Designing a minibinder against Mitsuokella NADH-quinone oxidoreductase

How does a small protein cover a greasy surface while satisfying the charges and backbone groups scattered around it? This site on NADH-quinone oxidoreductase from Mitsuokella poses that problem to an 82-residue minibinder. Every structure and binding outcome here is a computed prediction, with nothing measured experimentally.

The target sequence: MKQRCLTEGELLRLKKKFPTISIEESTRPAIYASCEELVPLVAFLKTDADLSFTHLSCLTAVDLKDAIDVVYYLFSELLDACAVIKVRLDRDTPEVPSITGVFPGANFEEREVYDLMGVRFAGHPDLRRILMPENFEGHPLRKDFVYKKPVPPKAIRTGTRKEAEA

The starting binder: GEPPPPGVELEGFSLVPNGTFKVMYEDEDGVSPLRIRLSRFKNPEVLAEFLVKLREIIEEAEENPEALEKIEEVAEELIANQ

This is the structural model for those sequences.
């Protein structure tokens, strides 16, 4: 199934309403929003009668090494269109408002991004890990994550002598 | 003209409620998911190892889209050895 992108007219209308958003030019244009604009923007996209982006198709994140983008895919059945919103976050303290107040279905996807990428979602009703154990240290999909298997306590030399005498 | 786009770009990941993990990537045909059943990973350390390998494969696939074929093979190998 092919979902079209927002048209230039639709993007212009959004830029008029939210003049501080910026458009990433590409084969699939994306809207960059600030943390402050995110919730008002997605609420407008959902509730405006001519836009009706009532479906959250996907919520995810991408580690860009010098930043982390949180990426929102919204779908409008009315327009048969996908809208892509991105929020670029500081990789050391990534935090963005939760959109669960607009899309309750975002709950588990925000927990997934928190668990795997370390992004905190301000205002999320129950932000905790969903895949890794609660005591797991780190966020395994971050590009700076290093997984090291536990090293046994330093072996006493009896094990080494045993191998040499075989 | 502009140079052709990279072969594969990571668009993200998503866990669906049935325990299926989707890796979404964009190529010349659009956005396509690869699907891995995470419920088959019984040991959290094996799951962490898989996620690290997955991240490495996705990074390789930015230059060599055939690398994505490794994802299922790596998952099956790790599951078989857990």
């Amino acid at each position: 199934m092919k979902q079209r992108c927002l048209t230039e007219g639709e993007l212009l209308r959004l830029k008029k309403k939210f003049p501080t958003i910026s458009i990433e030019e590409s084969t699939r244009p994306a809207i960059y929003a600030s943390c402050e604009e995110l919730v008002p923007l997605v609420a407008f996209l959902k509730t405006d009668a001519d836009l009706s982006f009532t479906h959250l198709s996907c919520l995810t994140a991408v580690d860009l090494k010098d930043a982390i983008d949180v990426v929102y895919y919204l779908f409008s059945e009315l327009l048969d269109a996908c809208a892509v919103i991105k929020v670029r976050l500081d990789r050391d303290t990534p935090e963005v408002p939760s959109i669960t107040g607009v899309f309750p279905g975002a709950n588990f996807e925000e927990r997934e991004v928190y668990d795997l990428m370390g992004v905190r979602f301000a205002g999320h009703p129950d932000l905790r890990r969903i895949l890794m154990p609660e005591n797991f240290e780190g966020h395994p999909l971050r590009k700076d994550f290093v997984y090291k298997k536990p090293v046994p306590p330093k072996a006493i030399r009896t094990g080494t002598r045993k191998e040499a005498e075989a | 003209g502009e140079p052709p786009p990279p072969g594969v770009e990571l668009e993200g990941f998503s866990l669906v409620p049935n325990g299926t993990f989707k890796v979404m990537y964009e190529d010349e045909d659009g956005v396509s998911p690869l699907r891995i059943r995470l419920s088959r990973f019984k040991n959290p350390e094996v799951l962490a190892e898989f996620l690290v390998k997955l991240r490495e494969i996705i990074e390789e696939a930015e230059e060599n889209p055939e690398a994505l074929e490794k994802i299922e093979e790596v998952a099956e190998e790790l599951i078989a050895n857990q």

The binder's first strand runs past target Thr60 and Glu112, while its first helix meets a long target loop. We compare each mutant with the baseline, the best design so far.

1. We begin with S14Y/L15F/A48M. On the strand, Ser14 grazes the target and Leu15 contacts target Glu112 and Leu131; on the helix, Ala48 meets target Phe136 and Tyr147. The mutant is predicted to bind more weakly. No reliable pose emerges, so crowding by three larger side chains is only a guess.

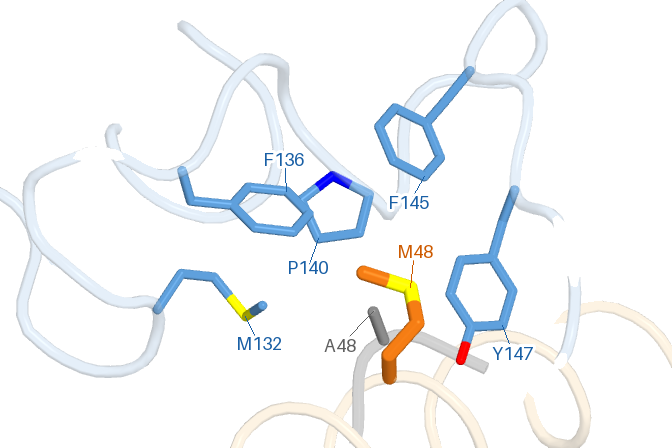
A48M, old side chain gray and new orange, with target Phe136 and Tyr147 in blue. The close-ups each come from a single predicted structure, whose polar contacts are dashed; the description keeps to bonds found in a majority of the models.

2. In G12N/V31D/P44V, strand residues Gly12 and Val31 start out brushing target Ala61 and Arg28 respectively, and helical Pro44 rests on target Pro133. Computed binding goes down. Val44 adds target Phe136, but the binder shifts and its Phe13 loses some packing, which may outweigh that gain.

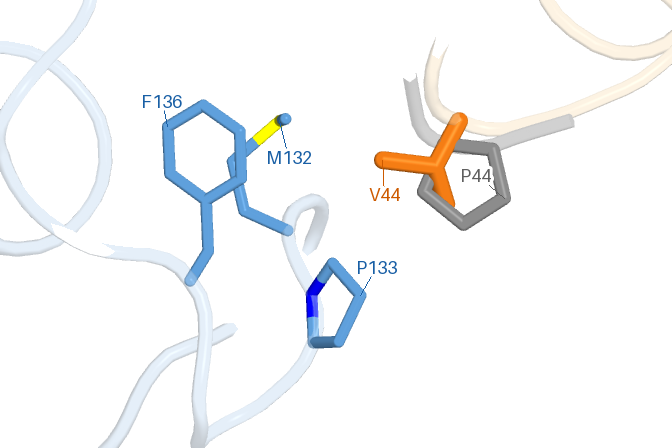
P44V beside target Pro133 and Phe136.

3. L38I/A48R changes a loop leucine touching target Leu131 and the alanine against target Phe136 and Tyr147. By the model, this mutant is less likely to bind. Its placement is uncertain, though both substitutions of Ala48 fit the idea of limited room there.

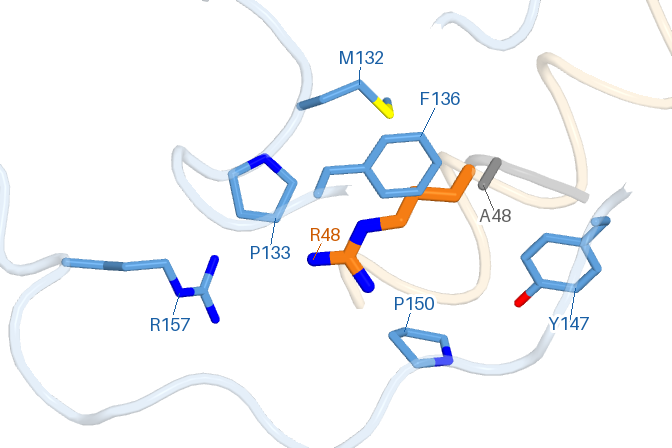
A48R with target Phe136, Tyr147 and Arg157.

4. Consider E26D/R55E. Second-strand Glu26 lies against target Arg28, and helical Arg55 hydrogen-bonds to the target backbone at Arg142 and Phe145. The pair is predicted to destabilize the complex. There is no dependable pose, but glutamate cannot donate those hydrogen bonds, a plausible cost.

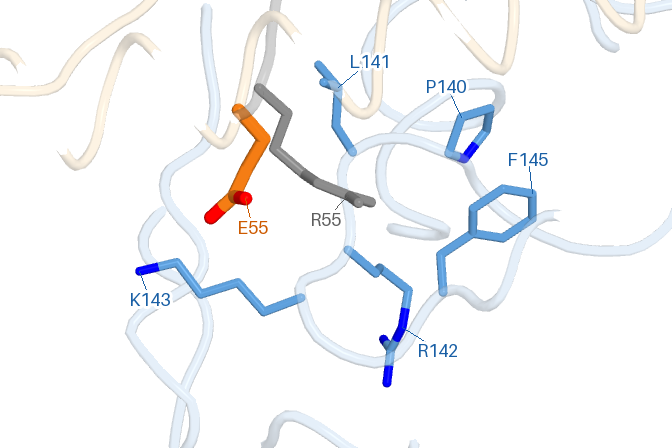
R55E near target Arg142, Lys143 and Phe145.

5. L15M/E26R revisits the leucine on target Glu112 and Leu131 and the glutamate on target Arg28. Computed binding is about level, and the baseline stays. Met15 keeps leucine's contacts, suggesting a fair substitute, while Arg26 puts like charge near target Arg28 without an evident net penalty.

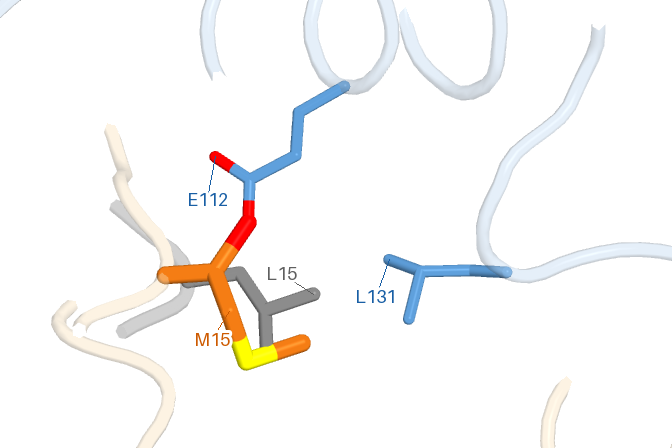
L15M with target Glu112 and Leu131.

6. Next is F13W/F21Q/V52I. Strand residue Phe13 nestles among target Leu116, Met117 and Leu141; Phe21 also touches target Leu116, and helical Val52 meets target Phe145. Weaker binding is predicted, with no trustworthy pose. Tryptophan may be too large, or glutamine too polar, for this hydrophobic patch.

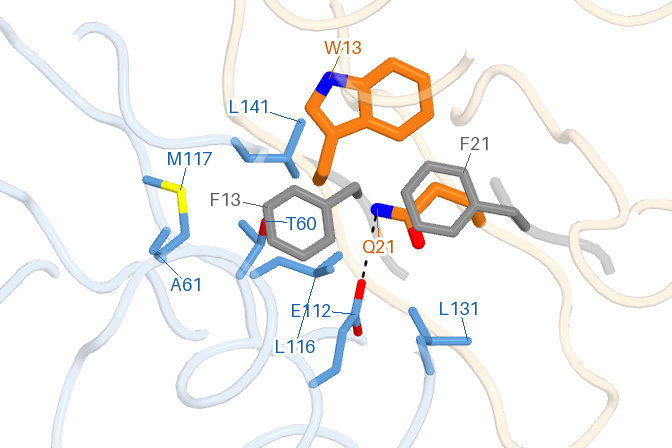
F13W/F21Q with target Leu116, Met117 and Leu141.

7. F13Y/P44I adds a hydroxyl to that same Phe13 ring and replaces the proline on target Pro133. Computed binding falls. Ile44 keeps proline's contact, but the binder moves and Tyr13 retains only target Leu141. The hydroxyl probably suits these nonpolar surroundings poorly.

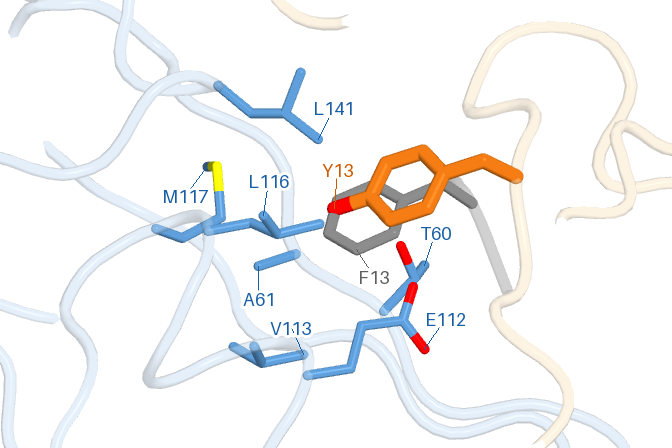
F13Y with target Leu116, Met117 and Leu141.

8. G12E/F21Y/V52Y alters the glycine skimming target Thr60 through Val62, plus the residues on target Leu116 and Phe145. The model finds binding less likely and cannot place the binder with confidence. Added bulk or polarity at any of the three could be responsible.

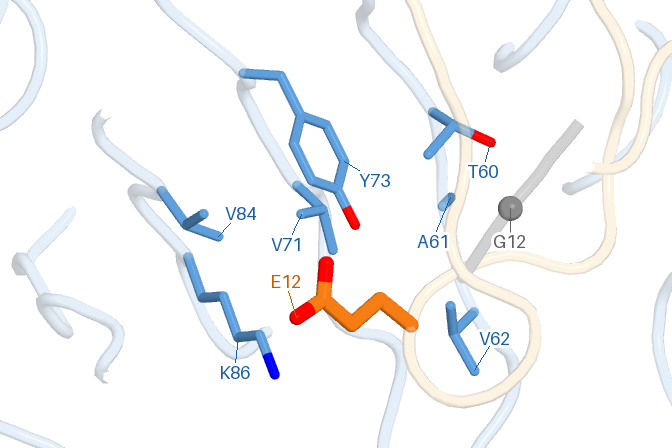
G12E laid onto the earlier design's pose, near target Val62, Tyr73 and Lys86.

9. G12I/R55W replaces that glycine again, along with the arginine bonded to the target loop's backbone. This mutant is predicted to bind far more weakly. Without a credible pose, we can only suspect that isoleucine crowds the strand or that tryptophan cannot reproduce arginine's hydrogen bonds.

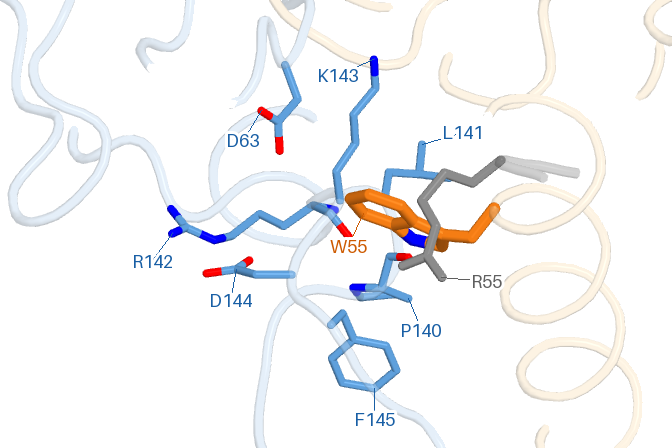
R55W laid onto the earlier design's pose, with target Arg142 and Phe145.

10. Now take E11N/L51M/E59Q. Strand residue Glu11 hydrogen-bonds to target Tyr73; on the helix, Leu51 contacts target Pro140 and Leu141, and Glu59 pairs with target Lys65. Predicted binding hardly changes, so we keep the baseline. The hydrogen bonds and salt bridge go, Met51 trades target Leu141 for Leu116, and Phe13 gains target Val113. New packing may offset the polar losses.

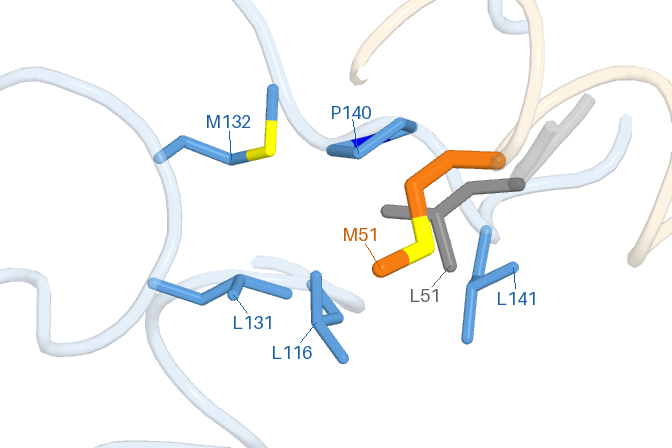
L51M among target Leu116, Pro140 and Leu141.

11. F13D/R55K exchanges the ring in the hydrophobic patch and the arginine on the target loop. The substitutions are predicted to destabilize the complex. In a shifted pose, Lys55 still bonds to target backbone, but Asp13 has no lasting contact, probably because burying a carboxylate is costly.

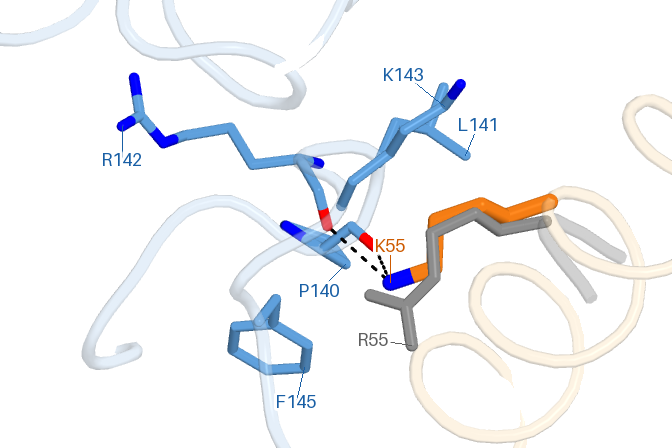
R55K alongside target Pro140, Leu141 and Arg142.

12. E9K/E11L replaces two strand glutamates: Glu9 has no steady partner, and Glu11 bonds to target Tyr73. The mutant is predicted to bind more tightly and becomes the baseline. Lys9 makes no stable contact, Leu11 only brushes target Thr60, Val62 and Tyr73, and binder Glu49 now reaches target Tyr147. These contacts do not clearly explain the gain.

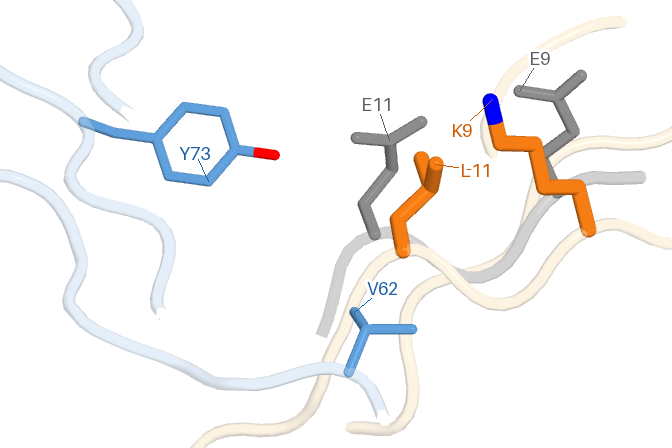
E9K/E11L with target Val62 and Tyr73.

13. N18D/R40E changes two binder loop residues, neither in regular contact with the target. Computed binding stays about the same, and neither is kept. The new carboxylates also find no partner, which probably explains the indifference.

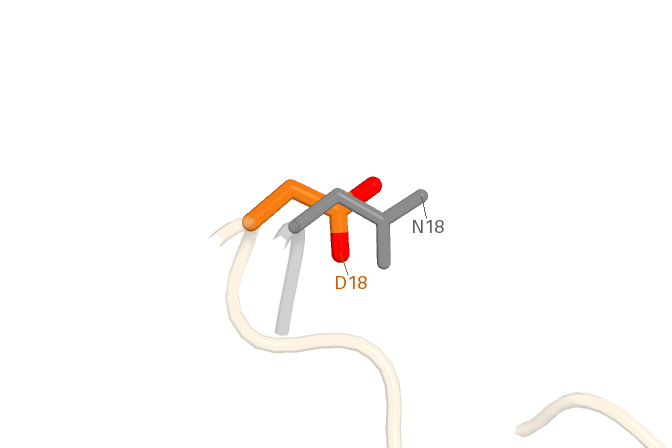
N18D, with no target residue close enough to draw.

14. In S14K/E49A, the strand serine lightly touches target Cys58, Glu109 and Glu112, and the helix glutamate leans on target Tyr147. Computed binding goes up, and both substitutions carry forward. Lys14 forms a salt bridge with target Glu109, a likely contributor, although Ala49, still against target Tyr147, may also help.

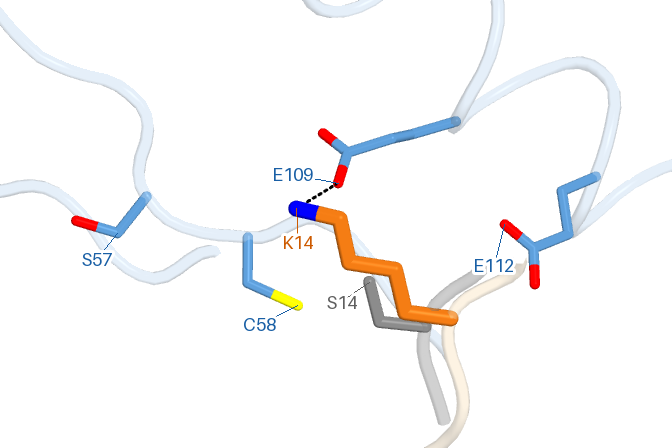
S14K with target Cys58, Glu109 and Glu112.

15. F13N/L15N/A49M changes the ring in the hydrophobic patch, the leucine on target Glu112 and Leu131, and the alanine on target Tyr147. By the model, binding is far less likely. Both asparagines keep their backbone hydrogen bonds and Met49 keeps its contact, but Asn13 loses all packing and Asn15 some. Backbone bonding alone seems insufficient.

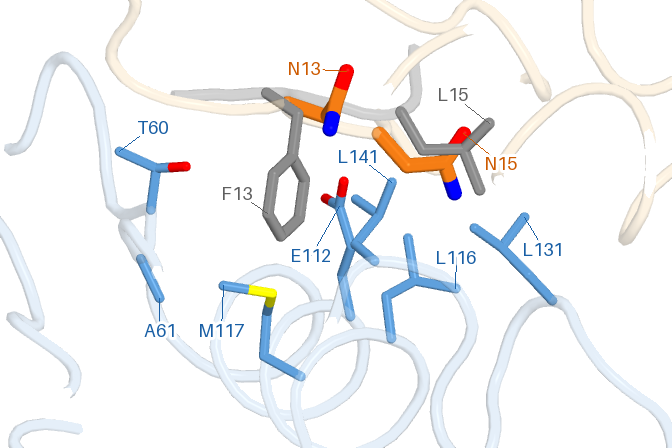
F13N/L15N with target Thr60, Glu112, Leu116 and Leu131.

16. E28K/R40G/A49I alters two binder loop residues without steady partners and the alanine against target Tyr147. The combination is predicted to stabilize the complex and becomes the baseline. Lys28 and Gly40 stay unengaged, Ile49 holds the tyrosine contact, and binder Glu26 gains a hydrogen bond to target Thr27. Isoleucine may cover the ring better, though its effect is not isolated.

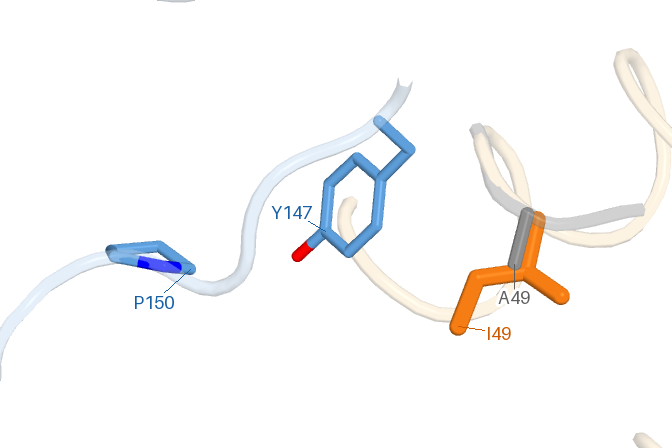
A49I beside target Tyr147 and Pro150.

17. F13D/E26D replaces the ring in the hydrophobic patch and shortens the glutamate bonded to target Thr27. Computed binding drops sharply. Neither aspartate holds a contact, the binder shifts, and its Lys14 loses the bridge to target Glu109. As before, losing phenylalanine probably unseats the strand.

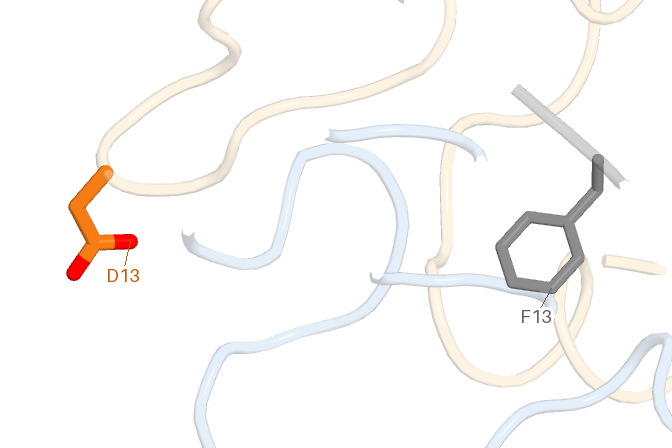
F13D, with the old binder laid onto the new pose and no target residue close enough to draw.

The best design is mutant 16, which carries E9K/E11L/S14K/E28K/R40G/E49I relative to the start. It is predicted to bind far more tightly than the starting binder, with a confidently modelled interface.

Its sequence: GEPPPPGVKLLGFKLVPNGTFKVMYEDKDGVSPLRIRLSGFKNPEVLAIFLVKLREIIEEAEENPEALEKIEEVAEELIANQ

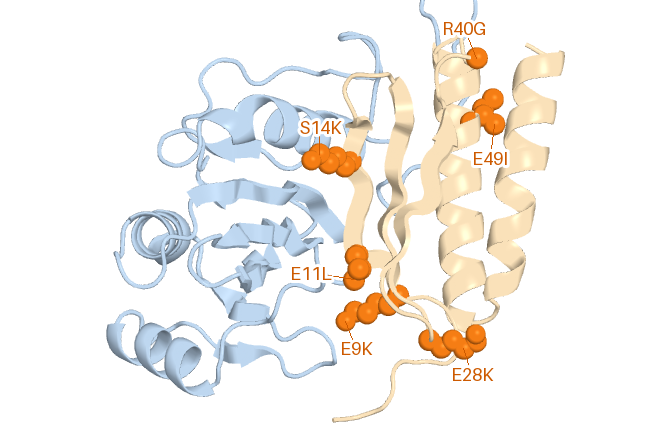
The final complex, target pale blue and binder pale orange, with side chains that differ from the start as orange spheres.

So what does this target want? Every mutant combines substitutions, so lessons about single positions are inferences. On the binder's strands, the predictions favor phenylalanine at 13, set among target Val113, Leu116, Met117 and Leu141, with leucine or methionine at 15 and Phe21 in support. They also favor lysine at 14, facing target Glu109. Position 11 can do without its hydrogen bonds.

Along the binder's helix, they favor small Ala48 and nonpolar side chains at 49, 51 and 52 against the target loop, with Arg55 donating hydrogen bonds to that loop's backbone.

The predictions go against mutants that put polar or larger residues at 13, enlarge Gly12 or Ala48, or replace Arg55. What they reward is keeping that hydrophobic center intact while adjusting charge and packing around its edge.